# Single-residue edits of an antibody Fv against an ArsR family regulator

A tryptophan at the end of a helix marks the site addressed here, on an ArsR family transcriptional regulator from Aeromonas. The binder is an antibody Fv. All structures and effects below are predicted, and none rests on a binding measurement.

Target sequence: MSGKEFVLEDQRLIILKELKDQNGYETNDSILDVVLESWGHRISRDAVRTQICWLEEQNLVTTRTMGEYLIAKLTSRGFDVAKGDATVPGVKKPRPE

Starting design: VH: QVQLVQSGAEVKKPGSSVKVSCKASGGTSSDYDRHWVRQAPGQGLEWMGIIFLSRGGTYYNQRFKGRVTITADESTSTAYMELSSLRSEDTAVYYCARRPPFHRNTRLPGVWGQGTLVTVSS VL: DIVMTQTPLSLSVTPGQPASISCRSSQSIPPYLGKILLHWYLQKPGQSPQLLIYEVSNRFSGVPDRFSGSGSGTDFTLKISRVEAEDVGVYYCMQSRKLQPTFGQGTKLEIK

Here is the predicted structure of the unmutated complex.
Amino acid sequence: MSGKEFVLEDQRLIILKELKDQNGYETNDSILDVVLESWGHRISRDAVRTQICWLEEQNLVTTRTMGEYLIAKLTSRGFDVAKGDATVPGVKKPRPE
Amino acid sequence: QVQLVQSGAEVKKPGSSVKVSCKASGGTSSDYDRHWVRQAPGQGLEWMGIIFLSRGGTYYNQRFKGRVTITADESTSTAYMELSSLRSEDTAVYYCARRPPFHRNTRLPGVWGQGTLVTVSS
Amino acid sequence: DIVMTQTPLSLSVTPGQPASISCRSSQSIPPYLGKILLHWYLQKPGQSPQLLIYEVSNRFSGVPDRFSGSGSGTDFTLKISRVEAEDVGVYYCMQSRKLQPTFGQGTKLEIK
């Protein structure tokens, strides 16, 4: 696994875990950008949207647009991946909670 | 060793604003985050918010939303906290803090400024 | 918000004796990316807070080995095996599992 692939997999796991912690299992791309920065991932808001779209392609989240915000919401499969009960190639494997 | 040096004590009237500065100097670890934490006399610690210096991203304690603004100047490694509509209960020591050297986790304030006393009285 | 509750709020200890401080959270603090984000700080009289223990049990640089931390879920403990005069001050736990961290109310340690 390349260093770039490892970083992306970590970012995706962080997004899923944050969604799991949010009321209604959803939040916007602006909050997710701050969350990622809090863990040392300095990526643009556009790069955050790219990761959200990737997660949607894997059926781990759904999305909707609200004004300037992209809202991501965890699916049941996304919840299982965040929790460590399932695995998806391209998402870092979490420790079981 | 990295040090955080804050601006000096201030005495303010109710309804005014205060802006406290926090400059990082020394050390070899990159300067990435700044937390703000306050402590009223004889009371515990209350987290106010964080800024990430390179991108200006902020996140605030909901209790201060609308009254606190955190900004930064990355070129001088300086963060600023402005608290508006001051009340007597805002009398406190205001601390800044950042992650420890060589820790990637910004959710861990490890290096603290000396504190800035802000007194709000009529 | 996760509320952190410390007990006791005040503690008088004879030098050389052990001390134990409890910190309880209103919600479980499960691991996040393999780490439990519960930390301990000491604020000595007239000083800024200083980091003692991070991620439950890791001593920060320069912290003597008489300090130890443990716990999981909602229950966390800081122990001092032999209290010394330099240990006086107020001890705070803090969770940073949520993006908005919260501190316990503090435990004042005094020498009797």

Numbering is sequential along each chain and follows no antibody scheme. Binder residues are labelled heavy or light, and all others belong to the target.

In the starting design, the tryptophan, W39, is surrounded by light Y32, light L33, light L37, heavy N105 and heavy R107. Heavy-chain loops also engage the adjacent E37 and S38. Each mutant is built on, and compared with, the best design so far, called the incumbent.

## Heavy S30Q

For the heavy S30Q mutant, the predicted affinity holds steady. The serine, in CDR-H1, only grazes R42, and the longer glutamine finds no lasting partner. A like-charge approach between heavy R99 and R42 disappears without evident benefit. The starting design remains the incumbent.

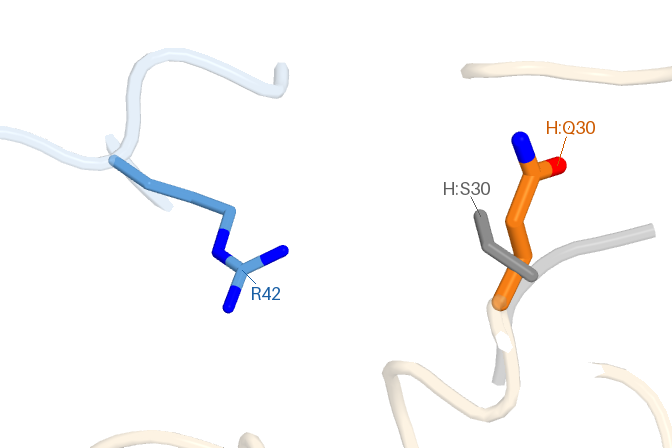
Heavy S30Q beside R42, with the old side chain in gray, the new one in orange and the target in blue. Only one of the repeated predictions is pictured each time, with dashes for its possible hydrogen bonds; the text goes by what most predictions agree on, which may be fewer bonds.

## Light Y32R

Put simply, light Y32R is predicted to make the binder stick less tightly. The tyrosine, in CDR-L1, rests against K17 and W39, whereas the arginine mutant cannot be placed reliably on the target. A positive charge beside K17 is a plausible liability. The edit is discarded.

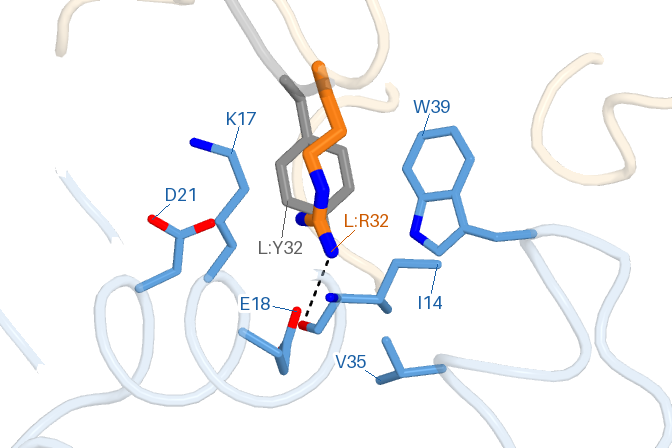
Light Y32R among target residues I14, K17, E18 and W39.

## Light Y32F

If light Y32F is introduced, the computed verdict for binding is improvement. Phenylalanine keeps the contacts with K17 and W39 and adds one with I14. Removing the hydroxyl may let the ring settle closer to this nonpolar side chain. The mutant becomes the incumbent.

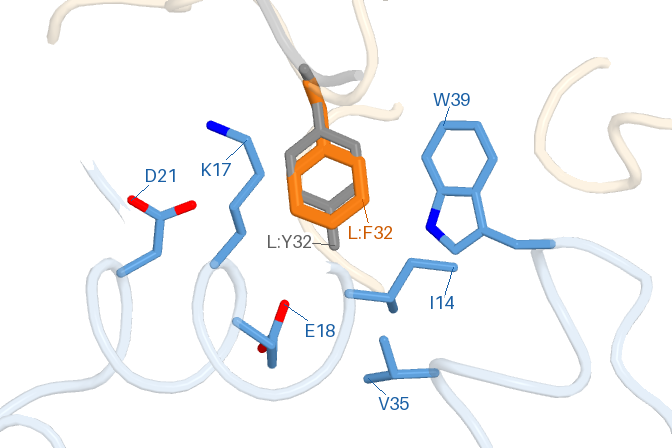
Light Y32F with target residues I14, K17, E18 and W39.

## Heavy F52L

Grafting heavy F52L onto the incumbent loosens its modelled grip on the target. The CDR-H2 phenylalanine lies across E37 and S38, while leucine meets V34 and E37. Heavy S54 gains a hydrogen bond to E37, but heavy Y32 loses its bond to the E37 backbone and light L99 parts from V35. A branched side chain probably covers this stretch of helix less well than a flat ring. Phenylalanine is retained.

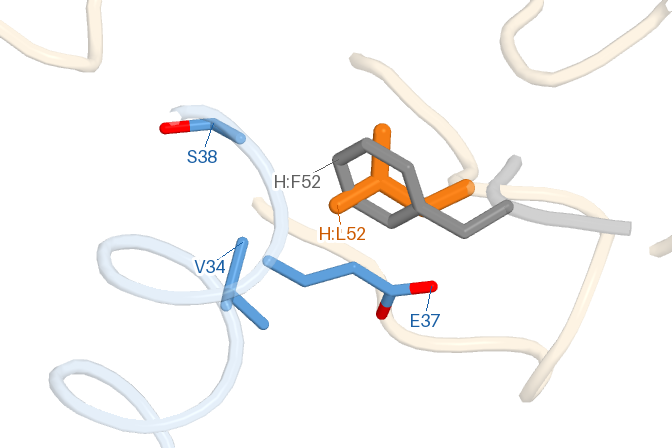
Heavy F52L facing target residues V34, E37 and S38.

## Light F32K

Relative to the incumbent, light F32K is predicted to disfavor complex formation strongly. The ring that touches I14, K17 and W39 is removed, and no dependable bound arrangement emerges. As with arginine, repulsion from K17 may contribute. The incumbent stands.

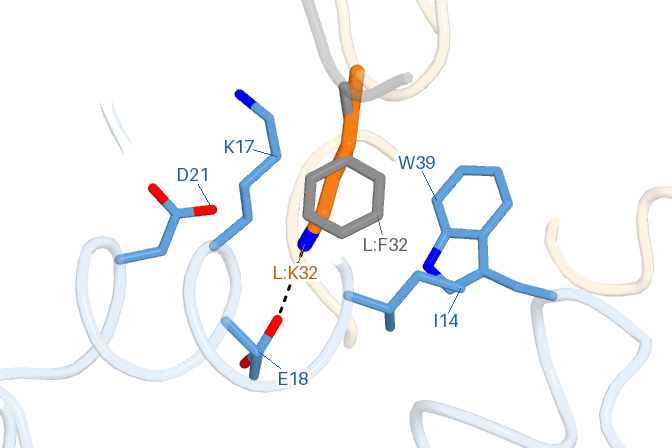
Light F32K near target residues I14, K17 and W39.

## Light F32L

For the light F32L mutant, the computed affinity declines sharply. Its placement on the target is too uncertain to show what replaces the contacts with I14, K17 and W39. Leucine is uncharged and nonpolar, so charge cannot explain every loss here, and hydrophobicity alone appears insufficient. The edit is not kept.

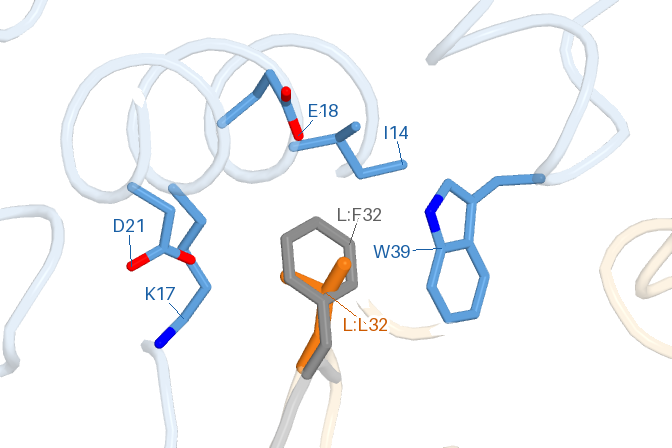
Light F32L alongside target residues I14, K17 and W39.

## Light L33V

Light L33V is expected to make the binder hold the target less tightly. The CDR-L1 leucine spans L13, I14, K17 and W39, whereas valine merely brushes K92. The contact between light L99 and V35 also lapses. Valine, shorter and branched nearer the backbone, probably cannot reach into the patch beside the tryptophan. Leucine stays.

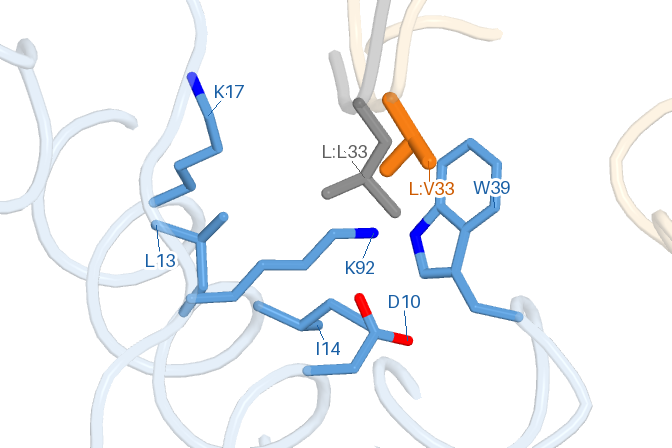
Light L33V with target residues L13, I14, K17, W39 and K92.

## Heavy G57D

With heavy G57D introduced, binding is predicted to improve. The CDR-H2 glycine scarcely reaches E37. Aspartate lies against it, bringing a negative charge close to both D33 and E37, which would ordinarily be unfavorable. Elsewhere, heavy Y32 gains contact with G40 and a hydrogen bond to the H41 backbone. The benefit may therefore be indirect, since the local charges do not explain it. The edit joins light Y32F in the incumbent.

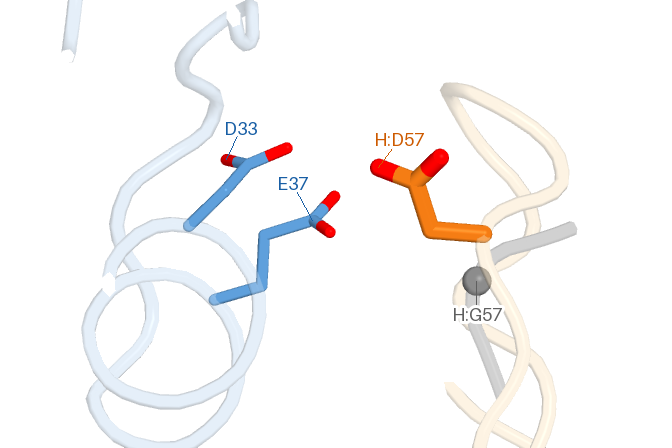
Heavy G57D next to target residues D33 and E37.

## Heavy F52R

Placing heavy F52R on the incumbent greatly loosens its predicted grip. The ring over E37 and S38 is gone, and the mutant has no well-defined binding geometry. Arginine could in principle pair with E37, but a flexible, charged chain seems a poor substitute for the aromatic surface. The edit is rejected.

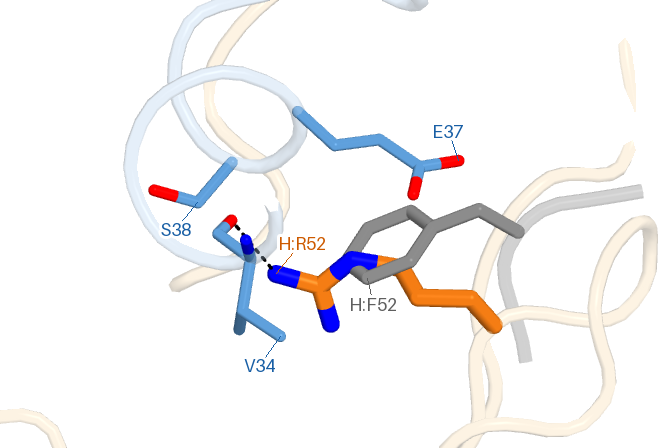
Heavy F52R opposite target residues V34, E37 and S38.

## Light F32N

Relative to the incumbent, light F32N seems to leave modelled complex formation unaffected. Phenylalanine at this stage contacts K17, E18 and W39, and asparagine keeps only W39, while heavy R99 comes close to R42. The contacts do not explain why a small polar residue is tolerated when leucine is not, and the two are tested on different incumbents. Phenylalanine is carried forward.

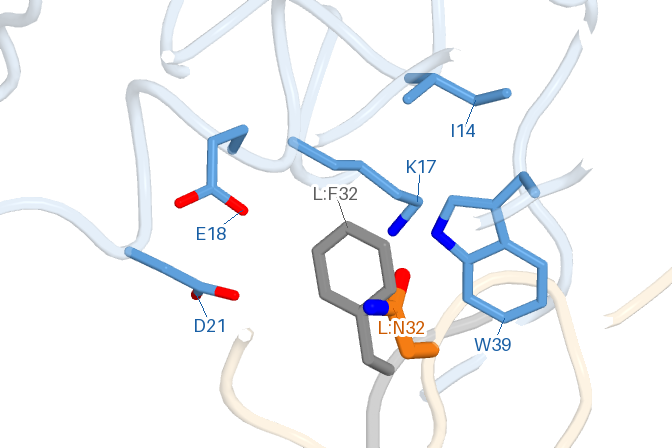
Light F32N amid target residues K17, E18 and W39.

## Light P101F

For the light P101F mutant, the expected affinity declines. Neither residue makes a persistent target contact from this CDR-L3 position. Nevertheless, light L99 loses V34 and V35, and heavy Y32 loses G40. Exchanging a rigid proline for a bulky aromatic residue may reshape the loop that presents light L99. Proline is retained.

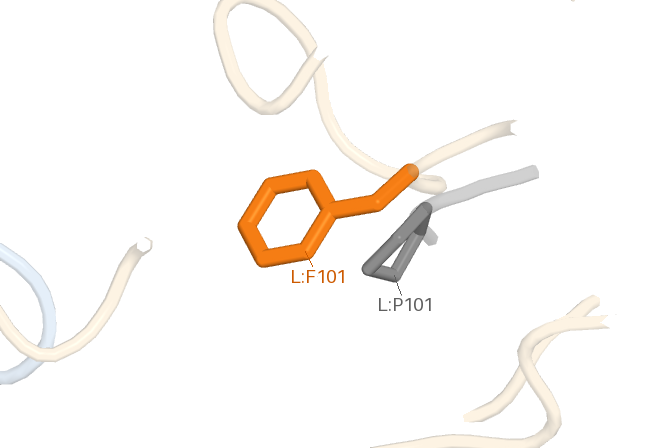
Light P101F, with no target residue near enough to be drawn.

## Heavy R107G

In short, heavy R107G is predicted to leave the binder sticking about as before. The CDR-H3 arginine touches S38 and hydrogen-bonds to it, while glycine has no stable contact. Heavy Y32 loses its bond to the H41 backbone, but light R97 gains a salt bridge with E18 and packing against D21, which may compensate. The incumbent is unchanged.

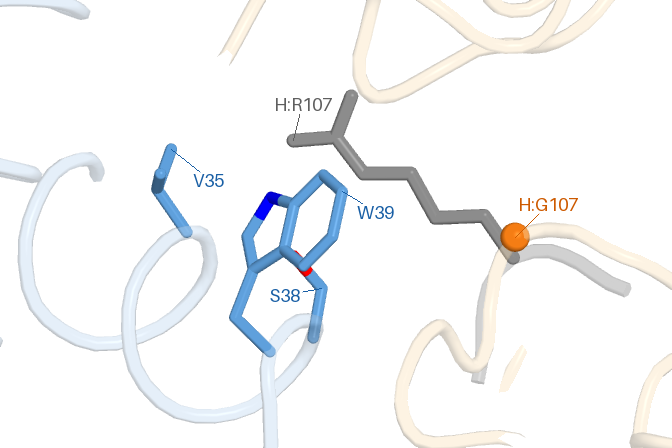
Heavy R107G with target residues V35, S38 and W39.

## Heavy F52N

If heavy F52N is introduced, the computed verdict is severe impairment of binding. With a small amide replacing the ring over E37 and S38, no trustworthy complex is obtained. Aliphatic, charged and polar replacements all fall short, which suggests that both the breadth and the nonpolar character of phenylalanine matter. The edit is dropped.

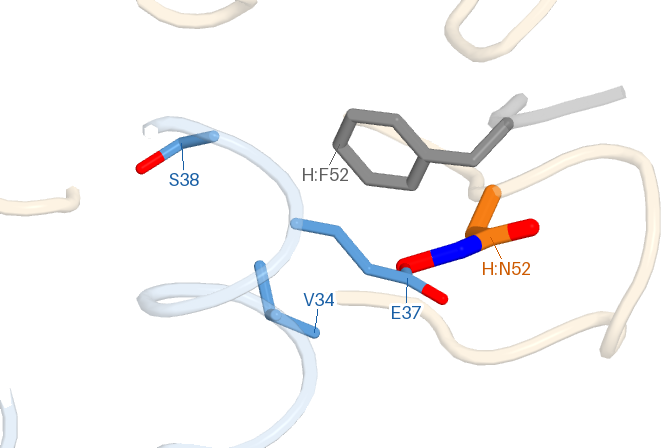
Heavy F52N beside target residues V34, E37 and S38.

## Heavy N105S

Grafting heavy N105S onto the incumbent improves its modelled grip on the target. Both side chains sit against W39 from CDR-H3, and the only addition is a like-charge approach of heavy R99 to R42. The contacts thus leave the gain unexplained, although a smaller residue may fit more easily beside the tryptophan. This mutant becomes the incumbent.

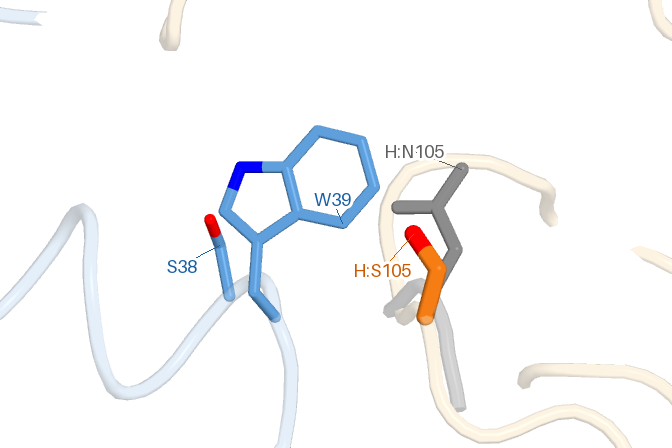
Heavy N105S next to target residues S38 and W39.

## Heavy R55M

Compared with the incumbent, heavy R55M is predicted to hinder complex formation severely. The CDR-H2 arginine lies against I43 and S44 in the incumbent, and forms a salt bridge with E37 in the starting design. The methionine mutant cannot be positioned with confidence. Methionine offers a long chain without the guanidinium group, so charge or hydrogen bonding may be what is missing. Arginine stays.

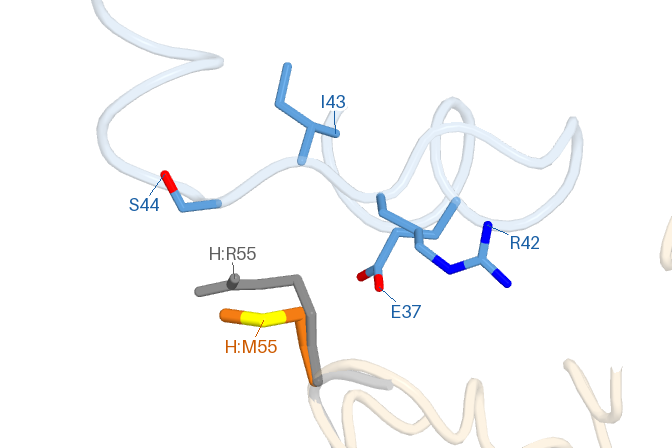
Heavy R55M overlaid on the incumbent's pose, with target residues E37, R42, I43 and S44.

## Heavy R104V

For the heavy R104V mutant, the computed affinity is essentially unchanged. The CDR-H3 arginine forms a salt bridge with D10 and a hydrogen bond to the W39 backbone, whereas valine only skims W39 and G40. Those polar bonds may repay little more than the cost of shedding water. The incumbent is kept.

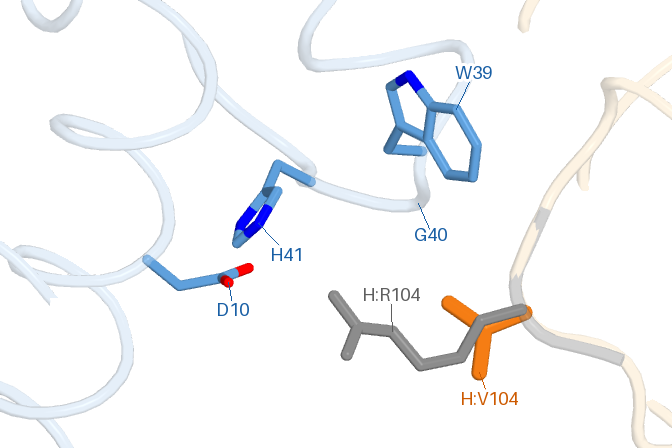
Heavy R104V near target residues D10, W39, G40 and H41.

## Heavy R104I

Put simply, heavy R104I is expected to leave the binder holding on much as before. Isoleucine also trades the bonds to D10 and the W39 backbone for glancing contact with W39 and G40. The agreement with valine suggests that a conspicuous salt bridge can add little net stability. The edit is not adopted.

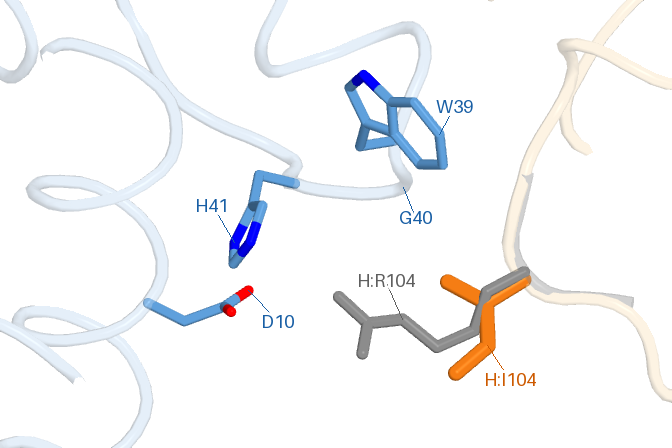
Heavy R104I with target residues D10, W39, G40 and H41.

## Heavy S105Y

Once heavy S105Y is introduced, predicted binding is impaired. Serine rests on W39, but tyrosine meets G40 instead. Heavy R104 gives up its bonds to D10 and the W39 backbone, bonds to the G40 backbone and approaches the like-charged R42. Heavy R99 leaves R42 and bonds to the S38 backbone. The large ring probably forces CDR-H3 to rearrange. Serine is retained.

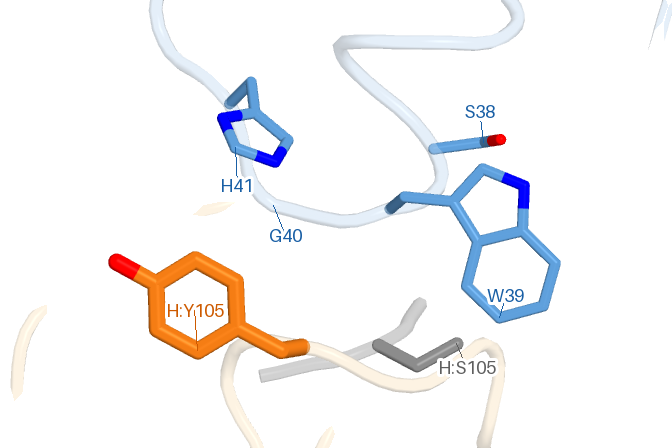
Heavy S105Y among target residues S38, W39, G40 and H41.

## The resulting design

The best design overall is light Y32F + heavy G57D + heavy N105S. It is predicted to bind far better than the starting design, and its interface is modelled with confidence.

Final sequence: VH: QVQLVQSGAEVKKPGSSVKVSCKASGGTSSDYDRHWVRQAPGQGLEWMGIIFLSRGDTYYNQRFKGRVTITADESTSTAYMELSSLRSEDTAVYYCARRPPFHRSTRLPGVWGQGTLVTVSS VL: DIVMTQTPLSLSVTPGQPASISCRSSQSIPPFLGKILLHWYLQKPGQSPQLLIYEVSNRFSGVPDRFSGSGSGTDFTLKISRVEAEDVGVYYCMQSRKLQPTFGQGTKLEIK

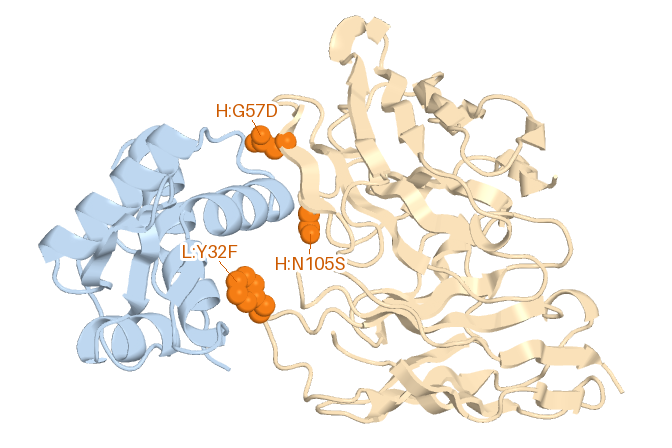
The whole final complex, with the target in pale blue, the binder in pale orange and the side chains that differ from the start as orange spheres.

## What the target wants from a binder

The predictions favor a binder that encloses W39 from both chains. Light F32 and light L33 bridge the tryptophan to I14 and K17, and light L37 adds further cover. Light position 32 does well with phenylalanine and tolerates asparagine, while arginine, lysine and leucine are disfavored. Light position 33 prefers leucine to the shorter valine. At heavy position 105, the small serine is favored over asparagine and tyrosine.

Along V34, E37 and S38, the predictions call for phenylalanine at heavy position 52 rather than leucine, arginine or asparagine. They also prefer arginine to methionine at heavy position 55, and aspartate to glycine at heavy position 57 despite its acidic neighbors. Heavy Y32 and heavy T106 hydrogen-bond to the target backbone and light R97 pairs with D21, although no mutant tests these residues directly.

Heavy positions 30, 104 and 107 accept the replacements tried, even where polar bonds are lost. Light P101, by contrast, is best left in place although it lacks a lasting target contact. Overall, the predictions favor preserving the packing around W39 and its helix, and avoiding positive charge at light position 32 or added bulk at heavy position 105.